# Reading a minibinder interface: substitutions against a Bro-N domain protein

The target was a Bro-N domain-containing protein from Cyanophyceae, and the sequence used may be just one domain of it: MNIQVTPAIEVLNVDCMELKFQGHSLRYAGTAEDLKLVAEDLCLALRLSKTAWIKVPLEFRDLVRVYVGRHLQGLLIPEEVQTVNQNGIDYLMNNSANKRTALQFMKWFYEEALPSIRKKA

The starting design was a 69-residue minibinder: MEEEEDLESLKELLEELEELLAFFHYILRHRGNGKQSKETARRFIKMLRPFIEDAEEEIEREKERAKRQ

Folding the sequences together gives this model.
């Protein structure tokens, strides 16, 4: 029996909010000053493999527990997801082969994402 | 592979990168910007420099390829 995953440094019970970048859903938690993006969502948005976040240093990642609108017999089911902080976002952008997508993400992030996050905080 | 972009497309990418770099430098100098906005600008400036260097190198490689007919 392989036990590969222990809880990360901190398991956060937070509401997960959603942004859209070029049609890709990007779930996030936290504030503009302490932002956590769902790692798989960001990988897909940057046109990386779904597992590219595994190479992100552990200090830039957190395991976050979120409650999604999934219904199993009418109950919301909590889900644990990997997130990346701002340094992890930078790491993934630096490893993107698609520089146009990374450029477009930087502009969108500054002009649209951060203002939206601030408005809902 | 994105390595097959023609020279004009690469020059356009470099221009876009340089415009975005200038935008973030402007953000750093503007008195009305908040602390977090400036932190984001600093991080993206740091990331944009190697992107620009990579684009410049690719343009140089494409110019050398053109010289060989």
């Amino acid at each position: 029996m392989n036990i590969q995953v222990t809880p990360a440094i901190e398991v956060l019970n937070v509401d997960c909010m959603e942004l859209k970048f070029q049609g890709h859903s990007l779930r996030y938690a936290g504030t503009a000053e302490d932002l956590k993006l769902v790692a798989e969502d960001l990988c897909l948005a940057l046109r990386l493999s779904k597992t590219a976040w595994i190479k992100v240093p552990l200090e830039f990642r957190d395991l976050v527990r979120v409650y999604v609108g999934r219904h199993l017999q009418g109950l919301l089911i909590p889900e644990e997801v990997q997130t990346v902080n701002q340094n992890g976002i930078d790491y993934l952008m630096n490893n993107s082969a698609n520089k146009r997508t990374a450029l477009q993400f930087m502009k969108w992030f500054y002009e649209e994402a951060l203002p939206s996050i601030r408005k809902k905080a | 592979m994105e390595e097959e972009e023609d020279l004009e497309s690469l020059k356009e990418l470099l221009e876009e990168l340089e415009e975005l770099l200038a935008f973030f430098h402007y953000i750093l100098r503007h008195r009305g910007n908040g602390k977090q906005s400036k932190e984001t600008a600093r991080r993206f400036i740091k990331m944009l420099r190697p992107f620009i260097e990579d684009a410049e190198e690719e343009i140089e490689r494409e110019k050398e390829r053109a010289k060989r007919q």

The site was mostly helical. Target residues M93, A102, L103, M106, F109, Y110 and L114 offered a largely hydrophobic surface, accompanied by polar and charged residues such as D90, N94, K99 and R100. The binder's first helix ran past target R100, L103 and Y110, while its second covered the area around target D90, M93, M106 and F109.

Every structure and binding effect described here was computed, and none was measured. A script chose the substitutions, and each variant was compared with its parent, the best design up to that point.

## F24→Y + R43→E

The F24→Y + R43→E variant was predicted to bind far worse and was dropped. In the parent, F24 on the first helix rested against target Y110, while R43 on the second touched target Q86 and formed a salt bridge with D90.

The variant could not be placed reliably on the target. Glutamate would put a negative charge beside target D90, and tyrosine would bring a hydroxyl into an aromatic contact. Either could have hurt, and this pair could not separate them.

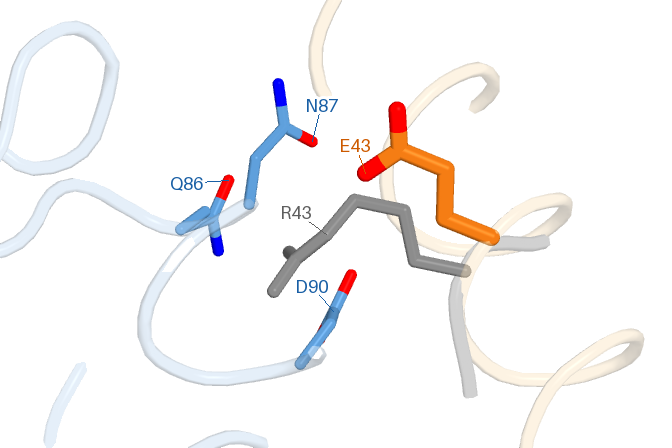
R43→E near target Q86, N87 and D90, with the old side chain in gray, the new one in orange and target residues in blue. These views use one predicted model apiece and draw its polar contacts as dashes; the text counts only contacts that most of the models share.

## L48→F

Against the parent, L48→F was predicted to be a far weaker binder. L48, on the second helix, had touched target M106, and with phenylalanine the complex had no trustworthy arrangement. Both side chains are hydrophobic, so shape was the likelier problem: a broad, rigid ring may not fit where leucine did.

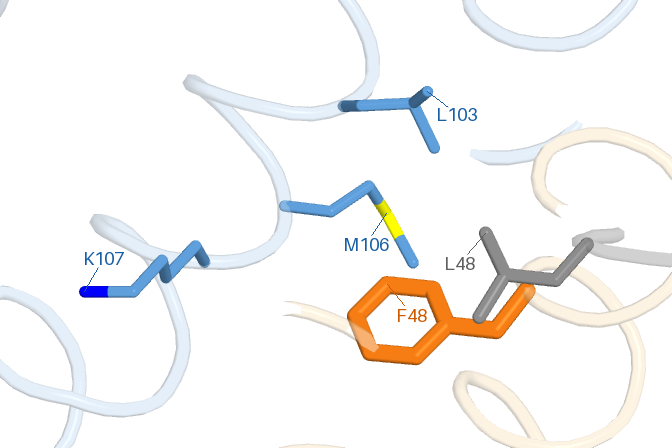
L48→F beside target L103, M106 and K107.

## E5→Q

The E5→Q variant was about as good a predicted binder as its parent, which stayed in place. E5, in the binder's N-terminal loop, had formed a salt bridge with target R100, whereas glutamine made no lasting contact. Elsewhere, binder F23 reached target E111 and binder F51 reached target N94. Either the exposed salt bridge was worth little or these additions offset its loss.

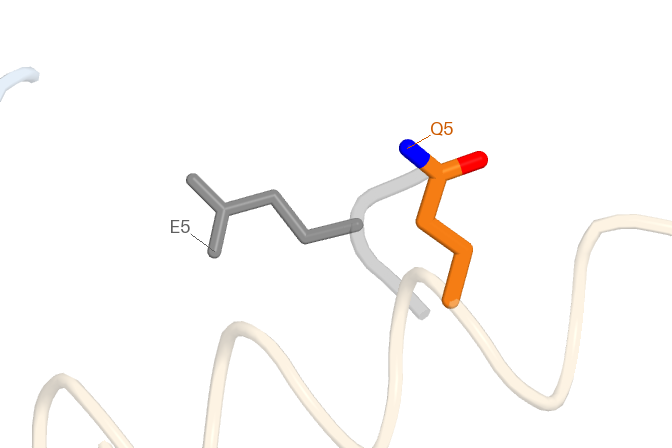
E5→Q with the old binder laid onto the new pose, and no target residue close enough to draw.

## E2→V + F24→I

The E2→V + F24→I pair was strongly destabilizing for predicted binding, and it left the binder's position uncertain. E2, near the N-terminus, had no persistent target contact to lose. That made F24→I the likelier cause, though it was not tested alone. Isoleucine is smaller, branches close to the backbone and cannot offer target Y110 a flat aromatic face.

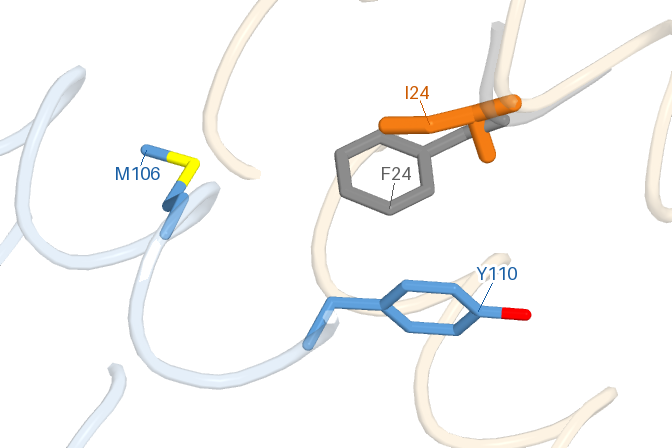
F24→I near target M106 and Y110, with the variant laid onto the earlier design's pose.

## L13→Q

L13→Q was dropped, with far poorer predicted binding. L13, on the first helix, had lain against target R100, and no dependable pose emerged with glutamine. Arginine has a hydrocarbon stem beneath its charged tip, which leucine can cover. A polar replacement probably served that surface less well and may also have loosened the packing between the binder's helices.

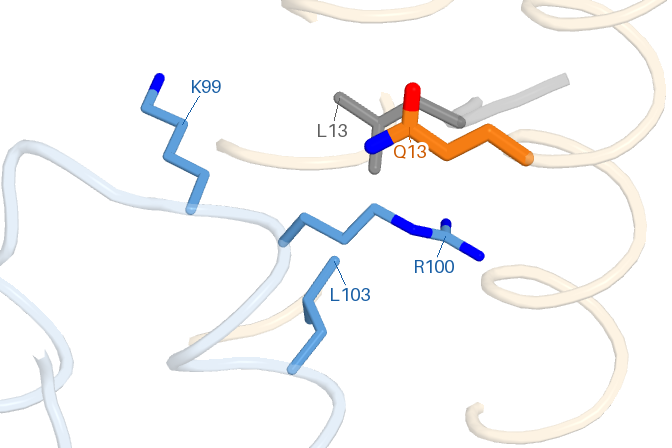
L13→Q near target K99, R100 and L103.

## F24→L + I27→L

Compared with the parent, F24→L + I27→L was expected to bind much more weakly. Binder F24 and I27, a helical turn apart, had both met target Y110. The double leucine variant gave no convincing complex despite keeping both positions hydrophobic. This suggested that the shape of the surface facing target Y110 mattered, without showing which substitution cost more.

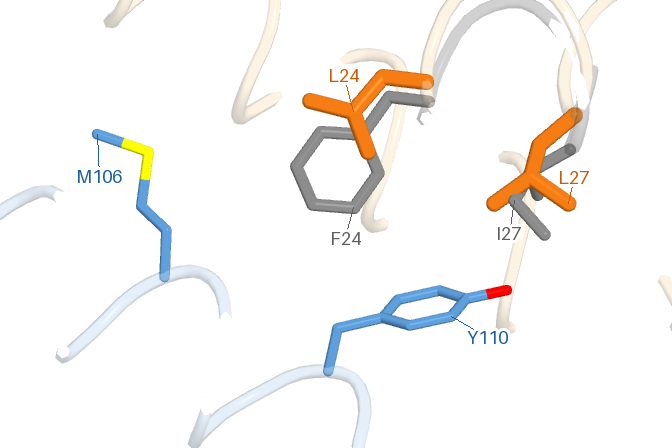
F24→L + I27→L near target M106 and Y110, with the variant laid onto the earlier design's pose.

## R29→K + T40→V

The R29→K + T40→V variant was a better predicted binder and became the new parent. Position 29, on the first helix, had no consistent target contact with either side chain. On the second helix, T40 had touched target F109, Y110 and L114, and valine kept the contacts with F109 and L114.

Valine is nearly threonine's shape, with a methyl in place of the hydroxyl, so it plausibly suited these hydrophobic neighbors better. The gain nevertheless belonged to the pair, and both substitutions were carried forward.

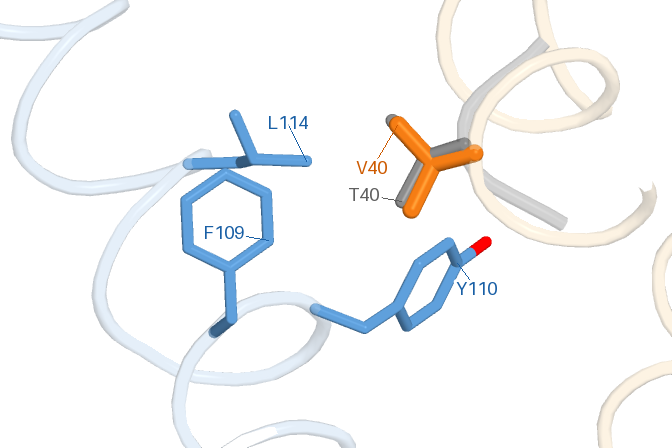
T40→V among target F109, Y110 and L114.

## E5→D + F44→Y

E5→D + F44→Y dealt a large blow to predicted binding. By this point binder E5 only grazed target R100, while binder F44 sat against target M93, M106 and F109. The variant had no reliable pose. Since E5→Q had been tolerated, suspicion fell on the tyrosine, whose hydroxyl would be costly to bury among two methionines and a phenylalanine.

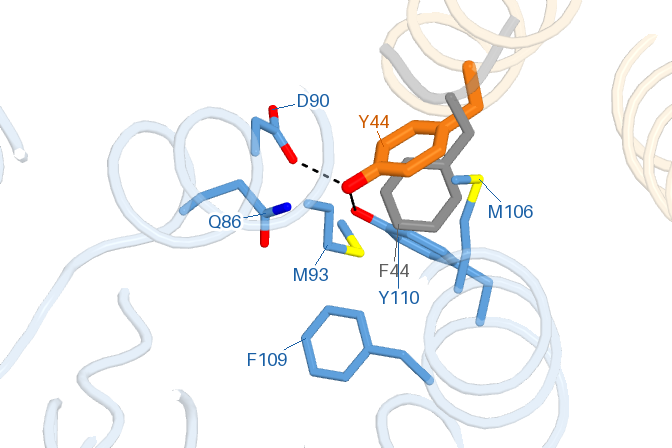
F44→Y near target D90, M93, M106, F109 and Y110.

## F24→Y

On its own, F24→Y was predicted to bind far worse and was discarded. In this parent, F24 touched both target M106 and Y110, and with tyrosine the binder again lacked a credible placement.

One added hydroxyl was therefore enough to spoil the prediction, so the earlier result with R43→E said little about position 43. Together with the isoleucine and leucine variants, this pointed to a snug space at position 24 that favored an unadorned phenyl ring.

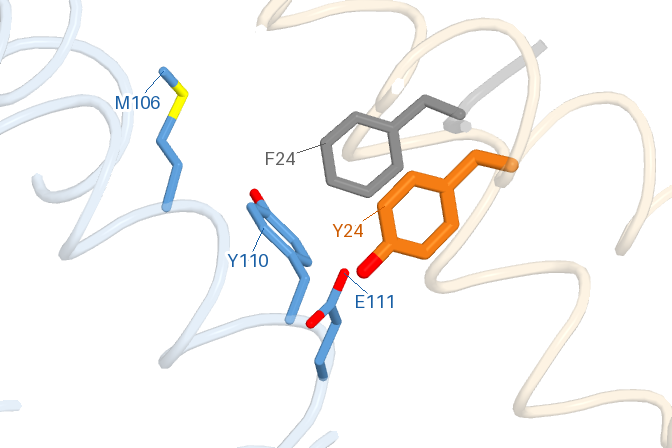
F24→Y beside target M106, Y110 and E111.

## N33→K

Relative to the parent, N33→K was predicted to bind about equally well, and it was not kept. Position 33 lay in the loop between the binder's helices, where asparagine and lysine alike only brushed target Y110. A salt bridge between binder D54 and target K99 disappeared elsewhere, with no evident net cost.

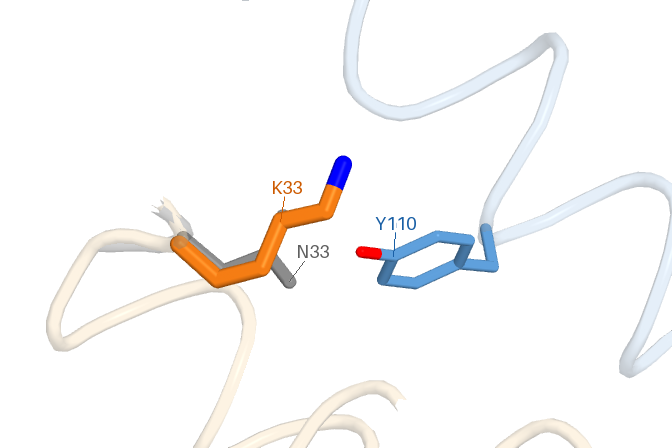
N33→K near target Y110.

## L13→I + L20→V

The L13→I + L20→V variant was a much worse binder in the prediction, with no well-defined pose. Along the first helix, L13 had covered part of target R100, and L20 had reached target L103, M106 and K107. Both replacements branch next to the backbone, which helices accommodate less readily than leucine, and valine also has a shorter reach. Lost packing, a less stable helix or both could have been responsible.

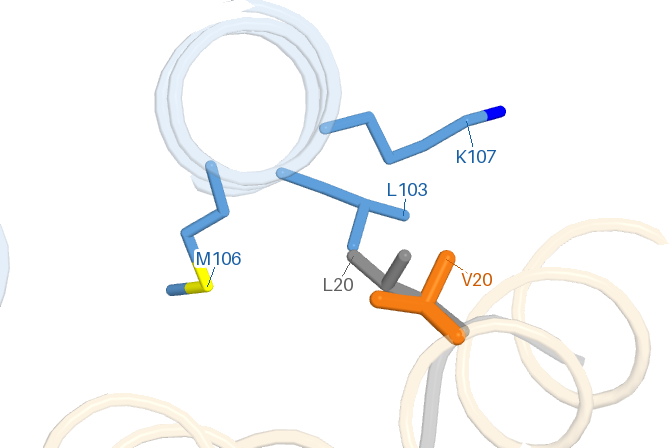
L20→V facing target L103, M106 and K107.

## F51→W

F51→W was stabilizing for predicted binding, and this variant took over as parent. F51, on the second helix, had touched target K99, A102 and M106. Tryptophan kept those contacts, extended to target M93 and N94, and formed a hydrogen bond with N94.

The indole seemed well matched to this spot, with a larger ring for the hydrophobic surface and an NH for its polar edge. Farther along the helix, binder S37 switched its hydrogen bond from target R118 to Y110 while losing its packing against Y110, and binder V40 traded target F109 for Y110.

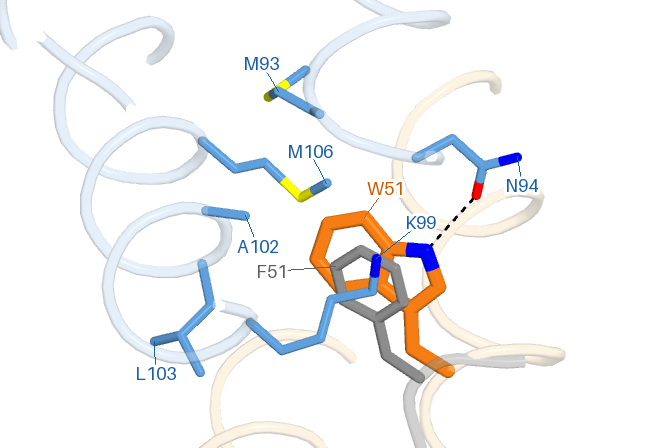
F51→W among target M93, N94, K99, A102, L103 and M106.

## E39→R + A41→V

E39→R + A41→V brought no clear gain or loss in predicted binding, so the parent stood. Both positions were on the second helix, and position 39 stayed out of regular contact with the target. Valine at 41 settled against target Y110, which alanine had only skimmed, and binder L13 picked up target K99.

However, binder S37 lost its hydrogen bond to target Y110, and binder V40 lost contact with the same ring. The variant appeared to redistribute contacts without improving the fit.

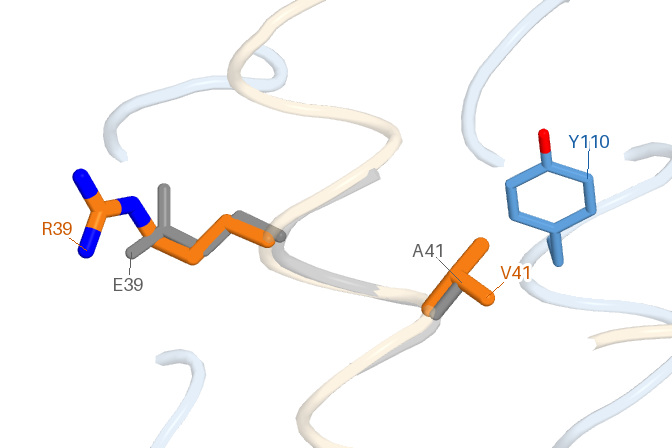
A41→V + E39→R, shown with target Y110.

## L13→D

Next to the parent, L13→D was the weaker predicted binder and was set aside. Aspartate replaced leucine's packing against target R100 with a salt bridge. Meanwhile, binder E16 lost contact with target L103, and binder S37 touched target Y110 without hydrogen bonding to it.

The new charge pair evidently did not repay what was lost. It may have helped make this setback smaller than that of L13→Q, although the parents differed. Both results fitted a preference for leucine's nonpolar bulk.

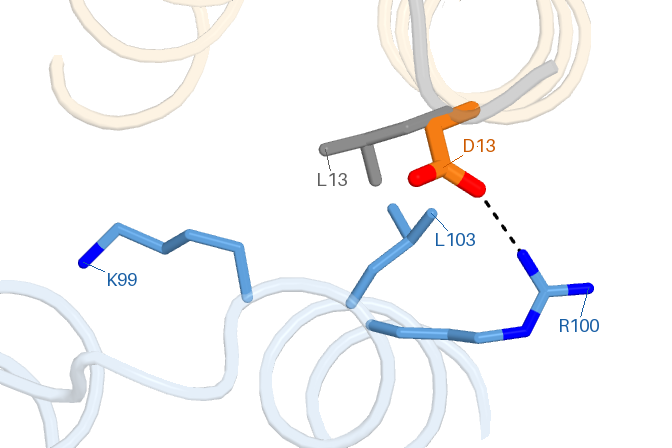
L13→D near target K99, R100 and L103.

## S9→D

The S9→D variant matched its parent in predicted binding and was not adopted. S9, early in the first helix, had only marginal contact with target R100. With aspartate, a backbone hydrogen bond to R100 appeared, but no salt bridge. At this exposed end of the interface, competition from water may have left such a bond with little value.

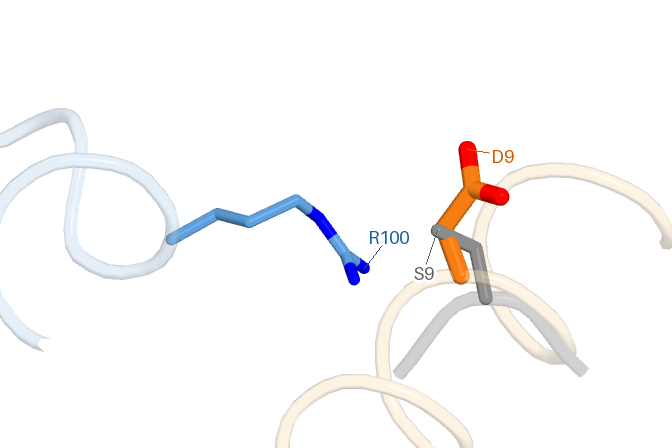
S9→D beside target R100.

## E12→F + M47→H

E12→F + M47→H was strongly unfavorable for predicted binding and was not retained. On the first helix, phenylalanine lay against target R100, which E12 had scarcely reached. On the second, M47 had touched target D90, M93, N94 and M106. Histidine added a hydrogen bond to N94 but lost M93. Binder S37 also swapped its hydrogen bond from target Y110 to R118 while packing against Y110, and binder V40 regained target F109.

Replacing flexible methionine with a polar ring may have weakened the hydrophobic center. Still, neither substitution was isolated, and the contacts alone did not explain so large a decline.

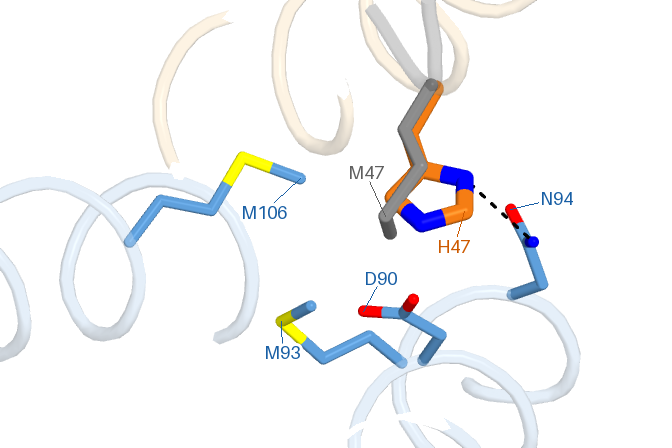
M47→H among target D90, M93, N94 and M106.

## The best design

The best design carried R29→K + T40→V + F51→W. It was predicted to bind far better than the starting design, with a confidently modelled interface.

Its sequence was: MEEEEDLESLKELLEELEELLAFFHYILKHRGNGKQSKEVARRFIKMLRPWIEDAEEEIEREKERAKRQ

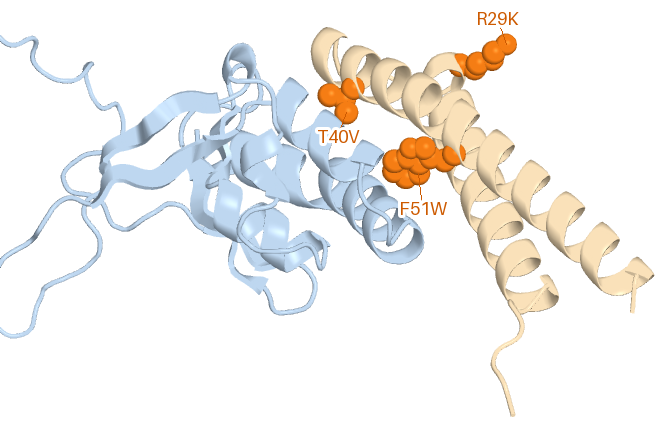
The whole final complex, with the target in pale blue, the binder in pale orange and the side chains that differ from the start as orange spheres.

## What this target wants from a binder

The predictions favored a closely fitted hydrophobic surface centered on target M106 and Y110. On the binder's first helix, that meant leucine at 13 against target R100 and phenylalanine at 24 against target M106 and Y110. On the second, it meant leucine at 48 against target M106 and tryptophan at 51, where the ring could both cover the surface and hydrogen bond to target N94.

Evidence from paired substitutions was less direct, but supported keeping binder L20, I27, F44 and M47, and placing valine at 40 near target L114. The final model also held salt bridges from binder E16 to target R100 and from binder R43 to target D90, though neither was tested alone.

The predictions argued against polar side chains at binder position 13, a hydroxyl on the ring at 24 and probably 44, and an aromatic ring at 48. Peripheral changes at 5, 9 and 33 made little difference on their own. Overall, the models favored side chains that matched the shape of the hydrophobic surface, with new polar contacts paying off only when that packing was preserved.